# Mutating a minibinder against a putative plant kinase

The target is a putative non-specific serine/threonine protein kinase from Pentapetalae, possibly a single domain of it.

Target sequence: MAATCLTMAAPQTNITIYQYALLALKARITSDPRNLIFTNWSTTTPICNWVGVTCGARHLRAATLNLSYFGLACTIPPKLGNLSFLVDLDITNNNFHRFLPQELACLRRLKLISLGYNKFTGMFPA

Starting binder: MSEKRKIKPKIEIESEGGLEDATISLYYLVDDPEEFKKALEEFNKKIAEHDKLVEEHQRERERERQ

The predicted pose of the binder on its target:
């Protein structure tokens, strides 16, 4: 059974899938020292207005996620692979840690991923 | 395809100031999903290898203090 990159093609919740992926990332943040995500990524605003998120002009879905130099302590959730319109992912110079989920391979439009200067390790931080 | 040239995929261990400050970086232009999958697996393997080196180094430093 090959269910590695199942897509959710539910018409009534298309933007909700992308919001949930970003909220899964927010839920993995243990430190946001510049207070950029905890205060800005709110369900009362559209994800295209969230700091670090840039949407495509026509389809209005997240195309760039740039959190470089935020100082975040965070892990990458498997749900991030649901950002099917994502072209650029840049988390350079943060404190991201643990392993990369294989679900990132589901990002078929991804052209550039930048993960430099982080704390990737397999050890679970206490 | 690009007008100039593709950025080649790289997995690098970047180190400034010592083993504990070393980071593992992935700069990847995704052109082939199967190659990207392999790059993710290799990245995670290097993380595990690096973790072992850091643990070994920390044990050596603790022995030197005792």
């Amino acid at each position: 059974m090959a269910a590695t990159c199942l897509t959710m093609a539910a018409p009534q919740t298309n933007i909700t899938i992308y919001q949930y992926a970003l909220l899964a990332l927010k839920a993995r943040i243990t430190s946001d020292p510049r207070n950029l995500i905890f205060t800005n990524w709110s369900t009362t605003t559209p994800i295209c207005n969230w700091v670090g998120v840039t949407c495509g002009a026509r389809h209005l879905r997240a195309a760039t996620l740039n959190l470089s130099y935020f100082g975040l302590a965070c892990t990458i959730p498997p749900k991030l692979g649901n950002l099917s319109f994502l072209v650029d992912l840049d988390i350079t110079n943060n404190n991201f840690h643990r392993f990369l989920p294989q679900e990132l391979a589901c990002l078929r439009r991804l052209k550039l991923i930048s993960l430099g200067y982080n704390k990737f390790t397999g050890m679970f931080p206490a | 395809m690009s007008e100039k040239r593709k950025i080649k995929p790289k997995i690098e261990i970047e180190s400034e100031g010592g083993l504990e400050d070393a980071t593992i970086s992935l700069y990847y232009l995704v052109d082939d999903p199967e190659e990207f999958k392999k790059a993710l697996e290799e990245f995670n393997k290097k993380i595990a290898e690096h973790d072992k080196l850091v643990e070994e180094h920390q044990r050596e430093r603790e022995r030197e203090r005792q």

All structures and binding outcomes here are computed predictions of how well the two proteins fit, and none has been measured experimentally.

## Trial 1: tyrosine 28 to phenylalanine, asparagine 44 to isoleucine, isoleucine 47 to valine

Tyr28, on the binder's second strand, grazes target Lys111 and Leu112. On the binder's helix, Asn44 hydrogen-bonds to the backbone of target Leu100, while Ile47 rests against target Phe99, Phe120 and Thr121.

The variant ranks lower than the starting design, which remains the parent. It cannot be placed reliably on the target. Isoleucine cannot make asparagine's side-chain hydrogen bond, which may contribute.

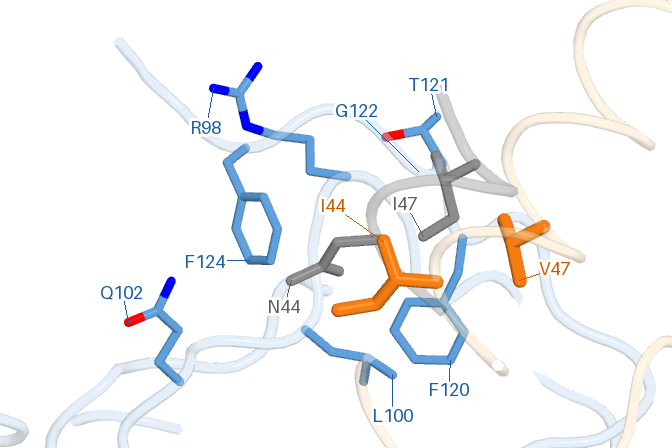
Isoleucine 47 to valine and asparagine 44 to isoleucine near target Leu100 and Phe120, with old side chains gray, new ones orange and target residues blue. Each close-up shows one of several predicted models, with close polar atoms joined by dashes; the description keeps to bonds found in a majority of the models.

## Trial 2: tyrosine 27 to phenylalanine, tyrosine 28 to methionine

Both strand tyrosines only brush the target, Tyr27 at Ile113 and Tyr28 at Lys111 and Leu112.

Predicted binding is stronger, and this becomes the parent. Phe27 lies against target Leu112 and Ser114, and Met28 forms a backbone hydrogen bond with target Ile113. Binder Leu29 and Val30 also gain contacts. Together, the mutations probably help the two proteins' strands pair.

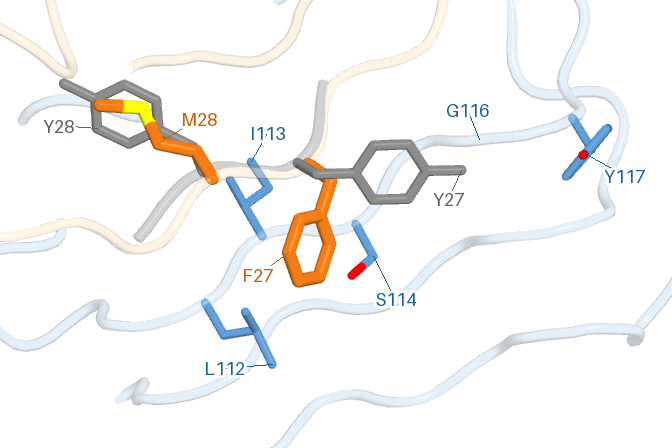
Tyrosine 27 to phenylalanine and tyrosine 28 to methionine beside target Leu112, Ile113 and Ser114.

## Trial 3: serine 25 to asparagine, phenylalanine 36 to tryptophan, leucine 40 to isoleucine

Strand residue Ser25 skims target Leu115 through Tyr117. From the helix, Phe36 and Leu40 share a nonpolar target patch: Leu100, Leu104, Ala105, Leu110 and Ile113.

This design scores above the parent and replaces it. Asn25 hydrogen-bonds to the target backbone at Tyr117, and Trp36 does so at Leu104, while Ile40 keeps leucine's partners. The added bonds plausibly help, though no mutation is tested alone.

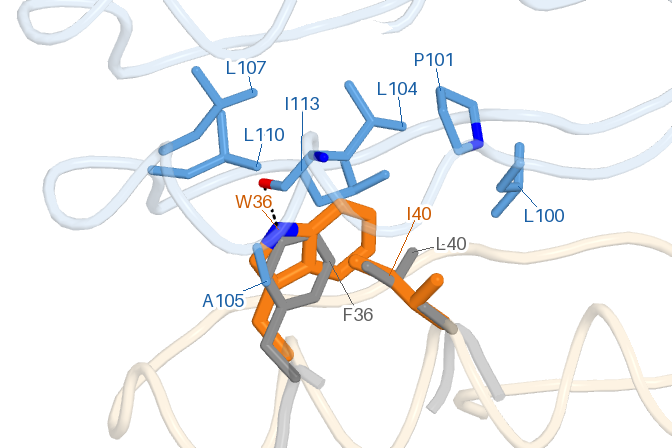
Phenylalanine 36 to tryptophan and leucine 40 to isoleucine near target Leu100, Leu104 and Leu110.

## Trial 4: isoleucine 24 to valine, leucine 26 to valine

On the binder strand, Ile24 touches target Thr121. Leu26 both packs against target Leu115 and pairs with its backbone.

Predicted affinity is much lower, so the parent stays. Val24 shifts to target Phe120 and Val26 retains leucine's interactions, leaving the large drop poorly explained. Valine may fill the space beside target Leu115 less completely.

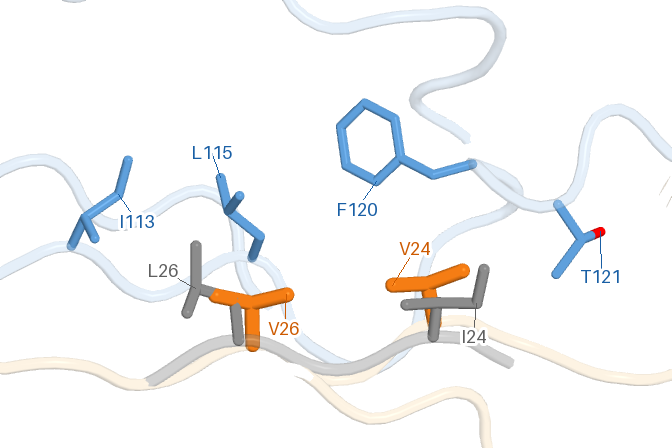
Leucine 26 to valine and isoleucine 24 to valine near target Leu115, Phe120 and Thr121.

## Trial 5: leucine 29 to alanine, valine 30 to glutamate, isoleucine 47 to glutamate

Binder Leu29 contacts target Leu112. Val30, in the following loop, meets target Leu110 and Lys111, and Ile47 sits against target Phe99 and Phe120.

The variant ranks far lower and is dropped. No dependable binding arrangement emerges. Putting charges against nonpolar surfaces is likely costly, because charged groups must shed water to fit there.

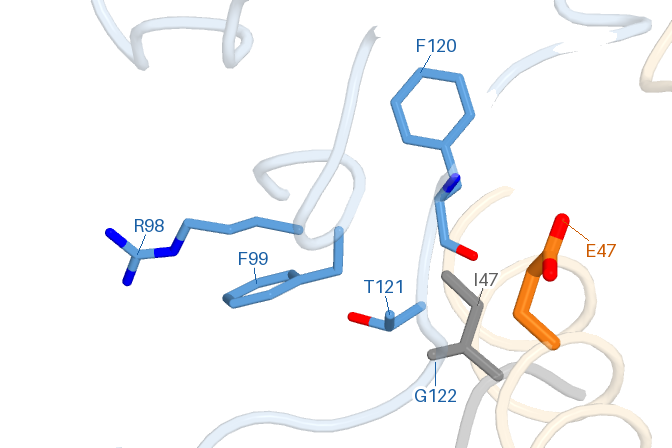
Isoleucine 47 to glutamate near target Arg98, Phe99 and Phe120.

## Trial 6: leucine 26 to phenylalanine, isoleucine 47 to valine

Binder Leu26 adjoins target Leu115, while Ile47 covers target Phe99 and Phe120.

By the score, the result is inferior, and neither mutation is kept. Phe26 additionally reaches target Ile113 and Val47 reaches target Thr121, but binder Asn25 loses its packing against target Gly116. The bulky ring may disturb the strand's fit, or the shorter valine may pack less snugly.

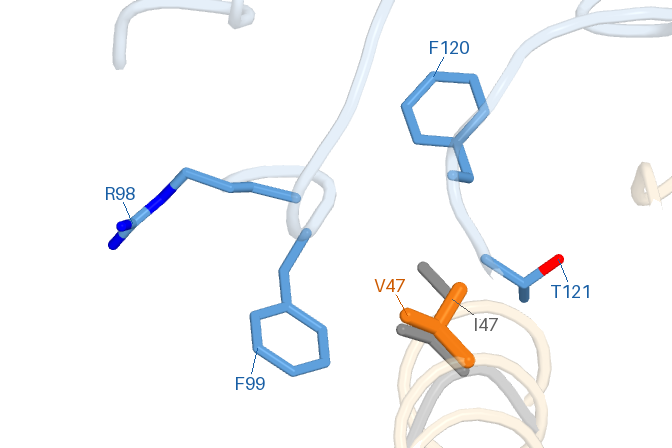
Isoleucine 47 to valine beside target Phe99, Phe120 and Thr121.

## Trial 7: leucine 29 to proline, isoleucine 47 to lysine

In the parent, Leu29 leans on target Leu112, and Ile47 on target Phe99 and Phe120.

Predicted binding is weaker, leaving the parent in place. Pro29 loses target Leu112 and only grazes Lys111. Lys47 keeps both phenylalanine contacts, reaches target Arg98 and hydrogen-bonds to the backbone of Phe120. Proline's poor fit in strands, or a positive charge beside arginine, could outweigh that bond.

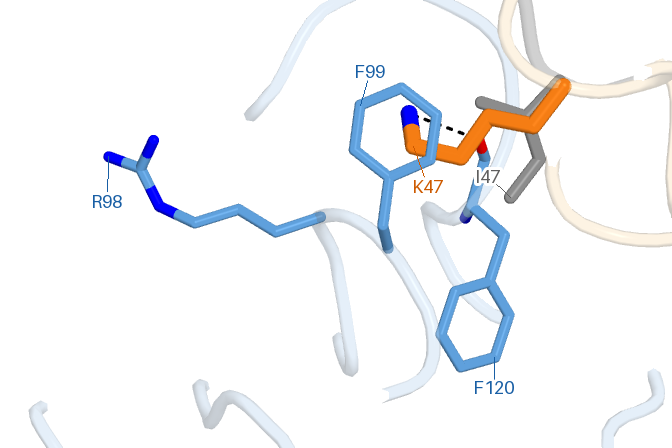
Isoleucine 47 to lysine among target Arg98, Phe99 and Phe120.

## Trial 8: leucine 26 to phenylalanine, methionine 28 to valine

Binder Leu26 and Met28 engage target Leu115 and Ile113, respectively, through packing and backbone hydrogen bonds.

The pair scores far below the parent and is discarded. Both replacements preserve those interactions, so the contacts do not explain the loss. Phe26 has now appeared in two losing designs, which hints, without proof, that side-chain shape matters there.

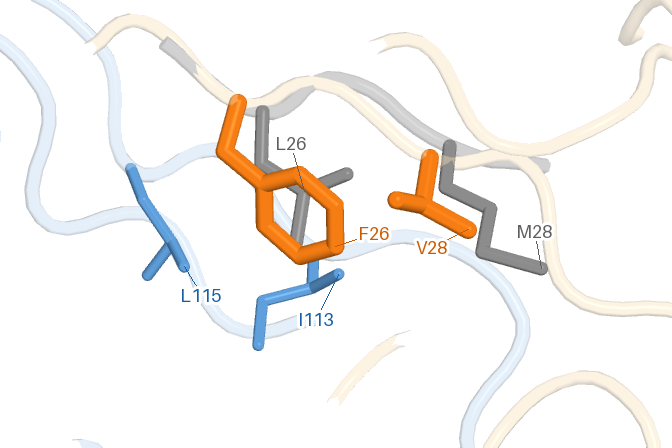
Leucine 26 to phenylalanine and methionine 28 to valine against target Ile113 and Leu115.

## Trial 9: glutamate 14 to arginine, methionine 28 to glutamate, phenylalanine 43 to glutamine

Glu14, on the binder's first strand, hydrogen-bonds to target Tyr117. Met28 contacts target Ile113, and helix residue Phe43 spans target Leu100 and Phe120.

Predicted affinity is far lower, and the parent stands. The modelled complex is too uncertain to assign contacts. Making two nonpolar interface residues polar is a likely cause, although the charge reversal could also matter.

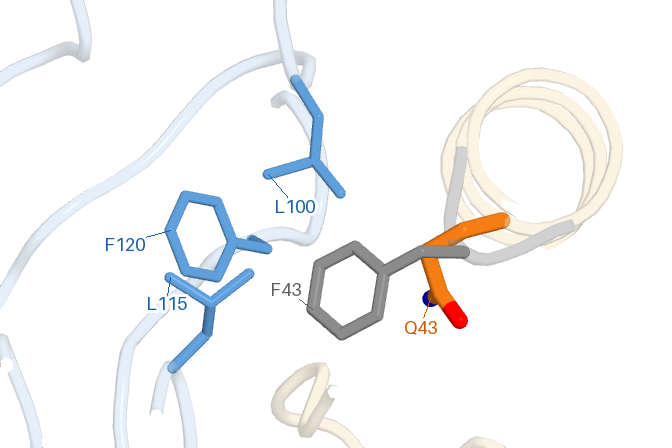
Phenylalanine 43 to glutamine near target Leu100, Leu115 and Phe120.

## Trial 10: tryptophan 36 to leucine, isoleucine 40 to leucine

Binder Trp36 touches target Leu104, Leu110 and Ile113, and bonds to the Leu104 backbone. Ile40 meets target Leu100, Leu104 and Ala105.

The ranking is essentially unchanged, and the parent is retained. Leu36 gives up target Leu104, including the hydrogen bond, and Leu40 gives up target Leu100. This patch seems to accept varied hydrophobic side chains without needing tryptophan's bond.

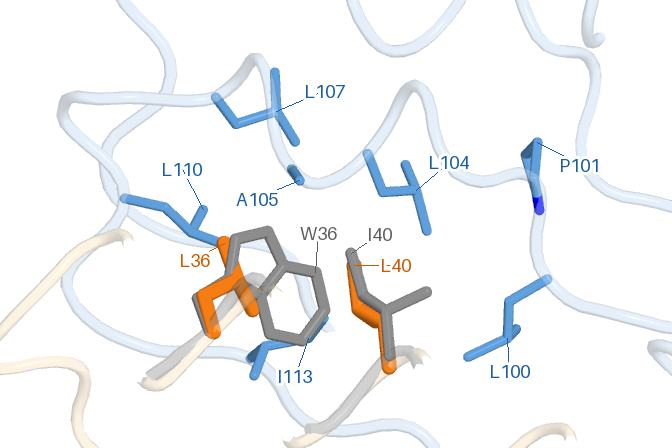
Tryptophan 36 to leucine and isoleucine 40 to leucine near target Leu104, Ala105 and Leu110.

## Trial 11: threonine 23 to serine, asparagine 25 to tryptophan

Strand residue Thr23 lightly touches target Tyr117, Asn118 and Thr121. Asn25 contacts target Gly116 and bonds to the Tyr117 backbone.

This variant ranks lower and is set aside. Ser23 remains peripheral, while Trp25 still meets target Gly116 but lacks the hydrogen bond. A small amide probably suits this target loop better than a large ring.

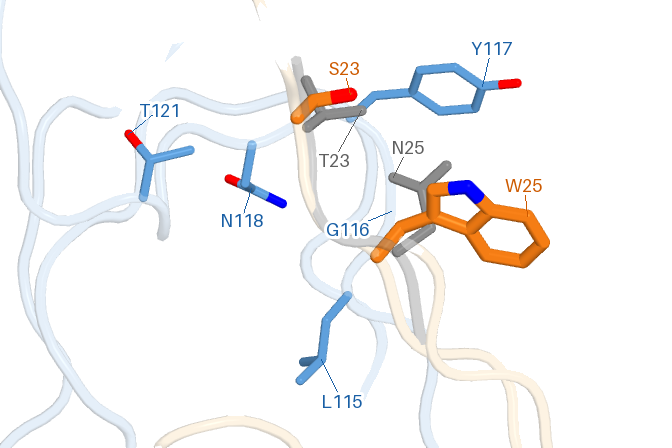
Asparagine 25 to tryptophan and threonine 23 to serine near target Gly116, Tyr117 and Asn118.

## Trial 12: isoleucine 24 to valine, histidine 50 to leucine, aspartate 51 to serine

Binder Ile24 and helix residue His50 both touch target Thr121. Neighboring Asp51 hydrogen-bonds to the backbone of target Gly122.

Predicted binding is much stronger, and all three mutations carry forward. Val24 pairs with the backbone of target Phe120, while binder Glu20 and Thr23 gain packing against target Met123 and Thr121, respectively. Leu50 scarcely reaches target Gly122, and Ser51 touches it without the former bond. The helix changes may let this target loop settle against the binder strand. Val24 also appeared in the much poorer trial 4, so the accompanying mutations matter.

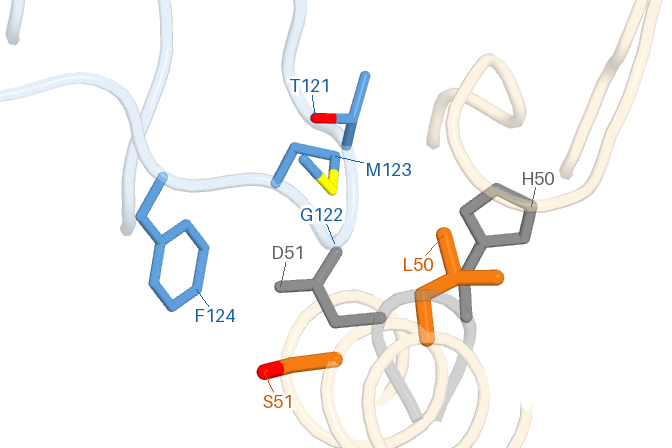
Aspartate 51 to serine and histidine 50 to leucine beside target Thr121, Gly122 and Met123.

## Trial 13: phenylalanine 27 to asparagine, lysine 37 to glutamate

Binder Phe27 covers target Leu112 and Ser114, and Lys37, on the helix, touches target Ala105.

The design scores below the new parent and is not kept. Glu37 maintains its contact, but Asn27 only skims target Ile113 through Gly116. Losing the ring's packing is the likelier cause, apparently uncompensated by new hydrogen bonds from binder Thr23.

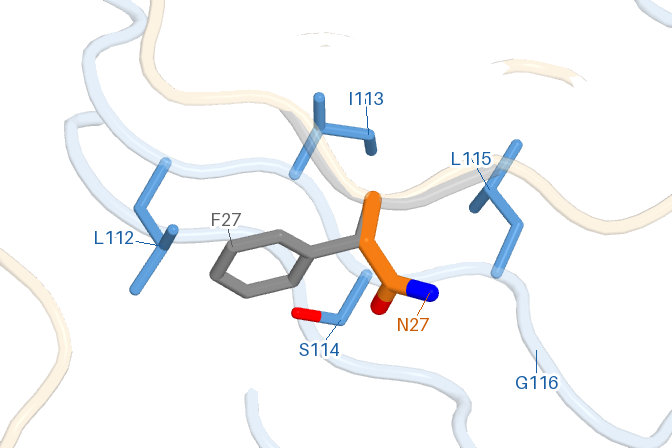
Phenylalanine 27 to asparagine near target Leu112, Ile113 and Ser114.

## Trial 14: threonine 23 to serine, leucine 26 to arginine, phenylalanine 43 to isoleucine

Binder Thr23 meets target Thr121. Leu26 and Phe43 converge on target Leu115, with Phe43 also reaching target Leu100 and Phe120.

The variant is far inferior by the score, so the parent continues. Arg26 leaves target Leu115 to bond with Ser114, Ile43 retains only target Leu100, and Ser23 makes little contact. Binder Val24 and Asn25 lose their hydrogen bonds too. A charge in this hydrophobic cluster may displace the strand.

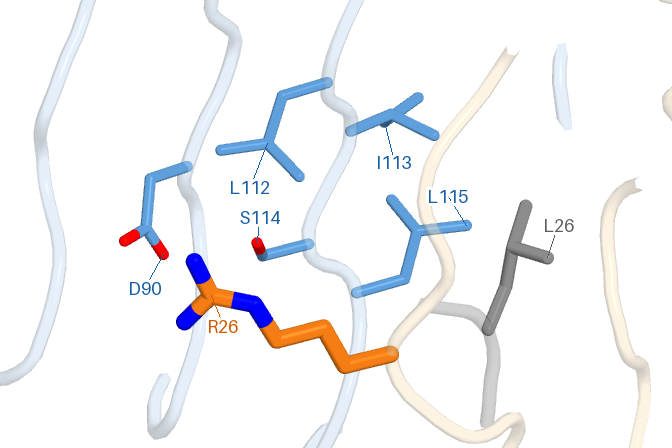
Leucine 26 to arginine near target Asp90, Ser114 and Leu115.

## Trial 15: valine 24 to tyrosine, valine 30 to aspartate

These binder valines bracket the paired stretch, with Val24 bonded to the target backbone at Phe120 and Val30 at Lys111.

Predicted binding is much weaker, and both mutations are dropped. The binder's placement is uncertain, so new contacts are unknown. Tyrosine might crowd one end, while aspartate would bring charge near target Leu110 at the other.

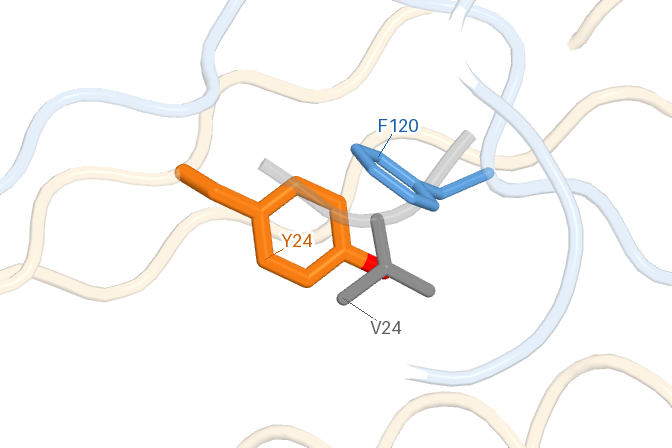
Valine 24 to tyrosine near target Phe120, with the variant overlaid on the parent's pose.

## Trial 16: glutamate 14 to alanine, tryptophan 36 to phenylalanine, phenylalanine 43 to alanine

Binder Glu14 now only brushes target Tyr117. Trp36 sits against target Leu104, Leu110 and Ile113, and Phe43 against target Leu100, Leu115 and Phe120.

Predicted affinity is lower, and the parent holds. Ala14 stays marginal, and Phe36 keeps the packing without the hydrogen bond. Ala43 hardly reaches even target Leu100, making lost bulk there the most plausible cause.

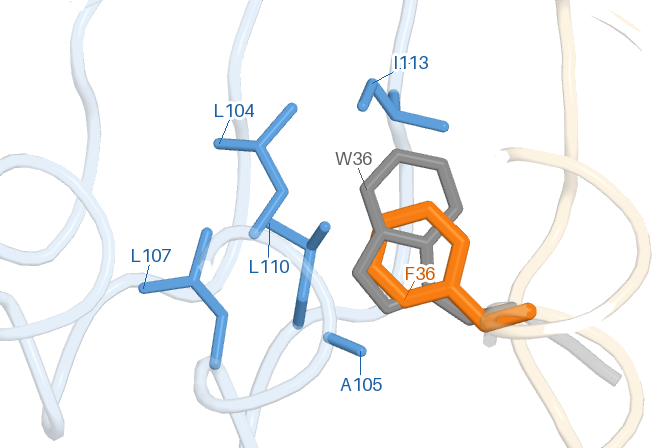
Tryptophan 36 to phenylalanine near target Leu104, Ala105, Leu110 and Ile113.

## The final design

The best design comes from trial 12 and ranks far higher than the start. It combines the mutations of trials 2, 3 and 12.

Final binder: MSEKRKIKPKIEIESEGGLEDATVNLFMLVDDPEEWKKAIEEFNKKIAELSKLVEEHQRERERERQ

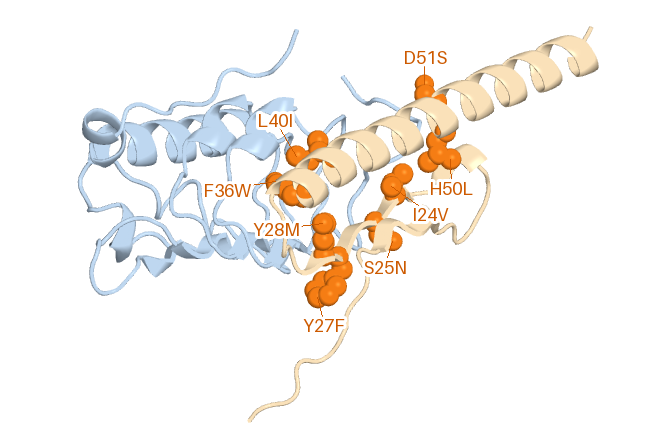
The final complex, with the target pale blue, the binder pale orange and side chains that differ from the start as orange spheres.

## What this target wants from a binder

The predictions favor a binder strand whose backbone at positions 24, 26, 28 and adjoining loop position 30 pairs with target Phe120, Leu115, Ile113 and Lys111. The preferred binder side chains there are nonpolar and moderately sized: Val24, Leu26, Met28 and Val30. Between them, Asn25 supplies a hydrogen bond, while Phe27 and Leu29 cover target Leu112.

On the binder helix, they favor a large hydrophobe at 43, isoleucine at 47 against target Phe99 and Phe120, and asparagine at 44 for the target Leu100 backbone. Binder positions 36 and 40 tolerate different hydrophobes, and uncharged Leu50 and Ser51 are favored in combination with Val24.

Because mutations always come in groups, individual preferences remain inferences. The predictions argue against charges at binder positions 26, 28, 30 and 47, bulky rings at 24 through 26, proline in the strand, and shrinking Phe27 or Phe43. An extra hydrogen bond does not reliably make up for lost hydrophobic packing.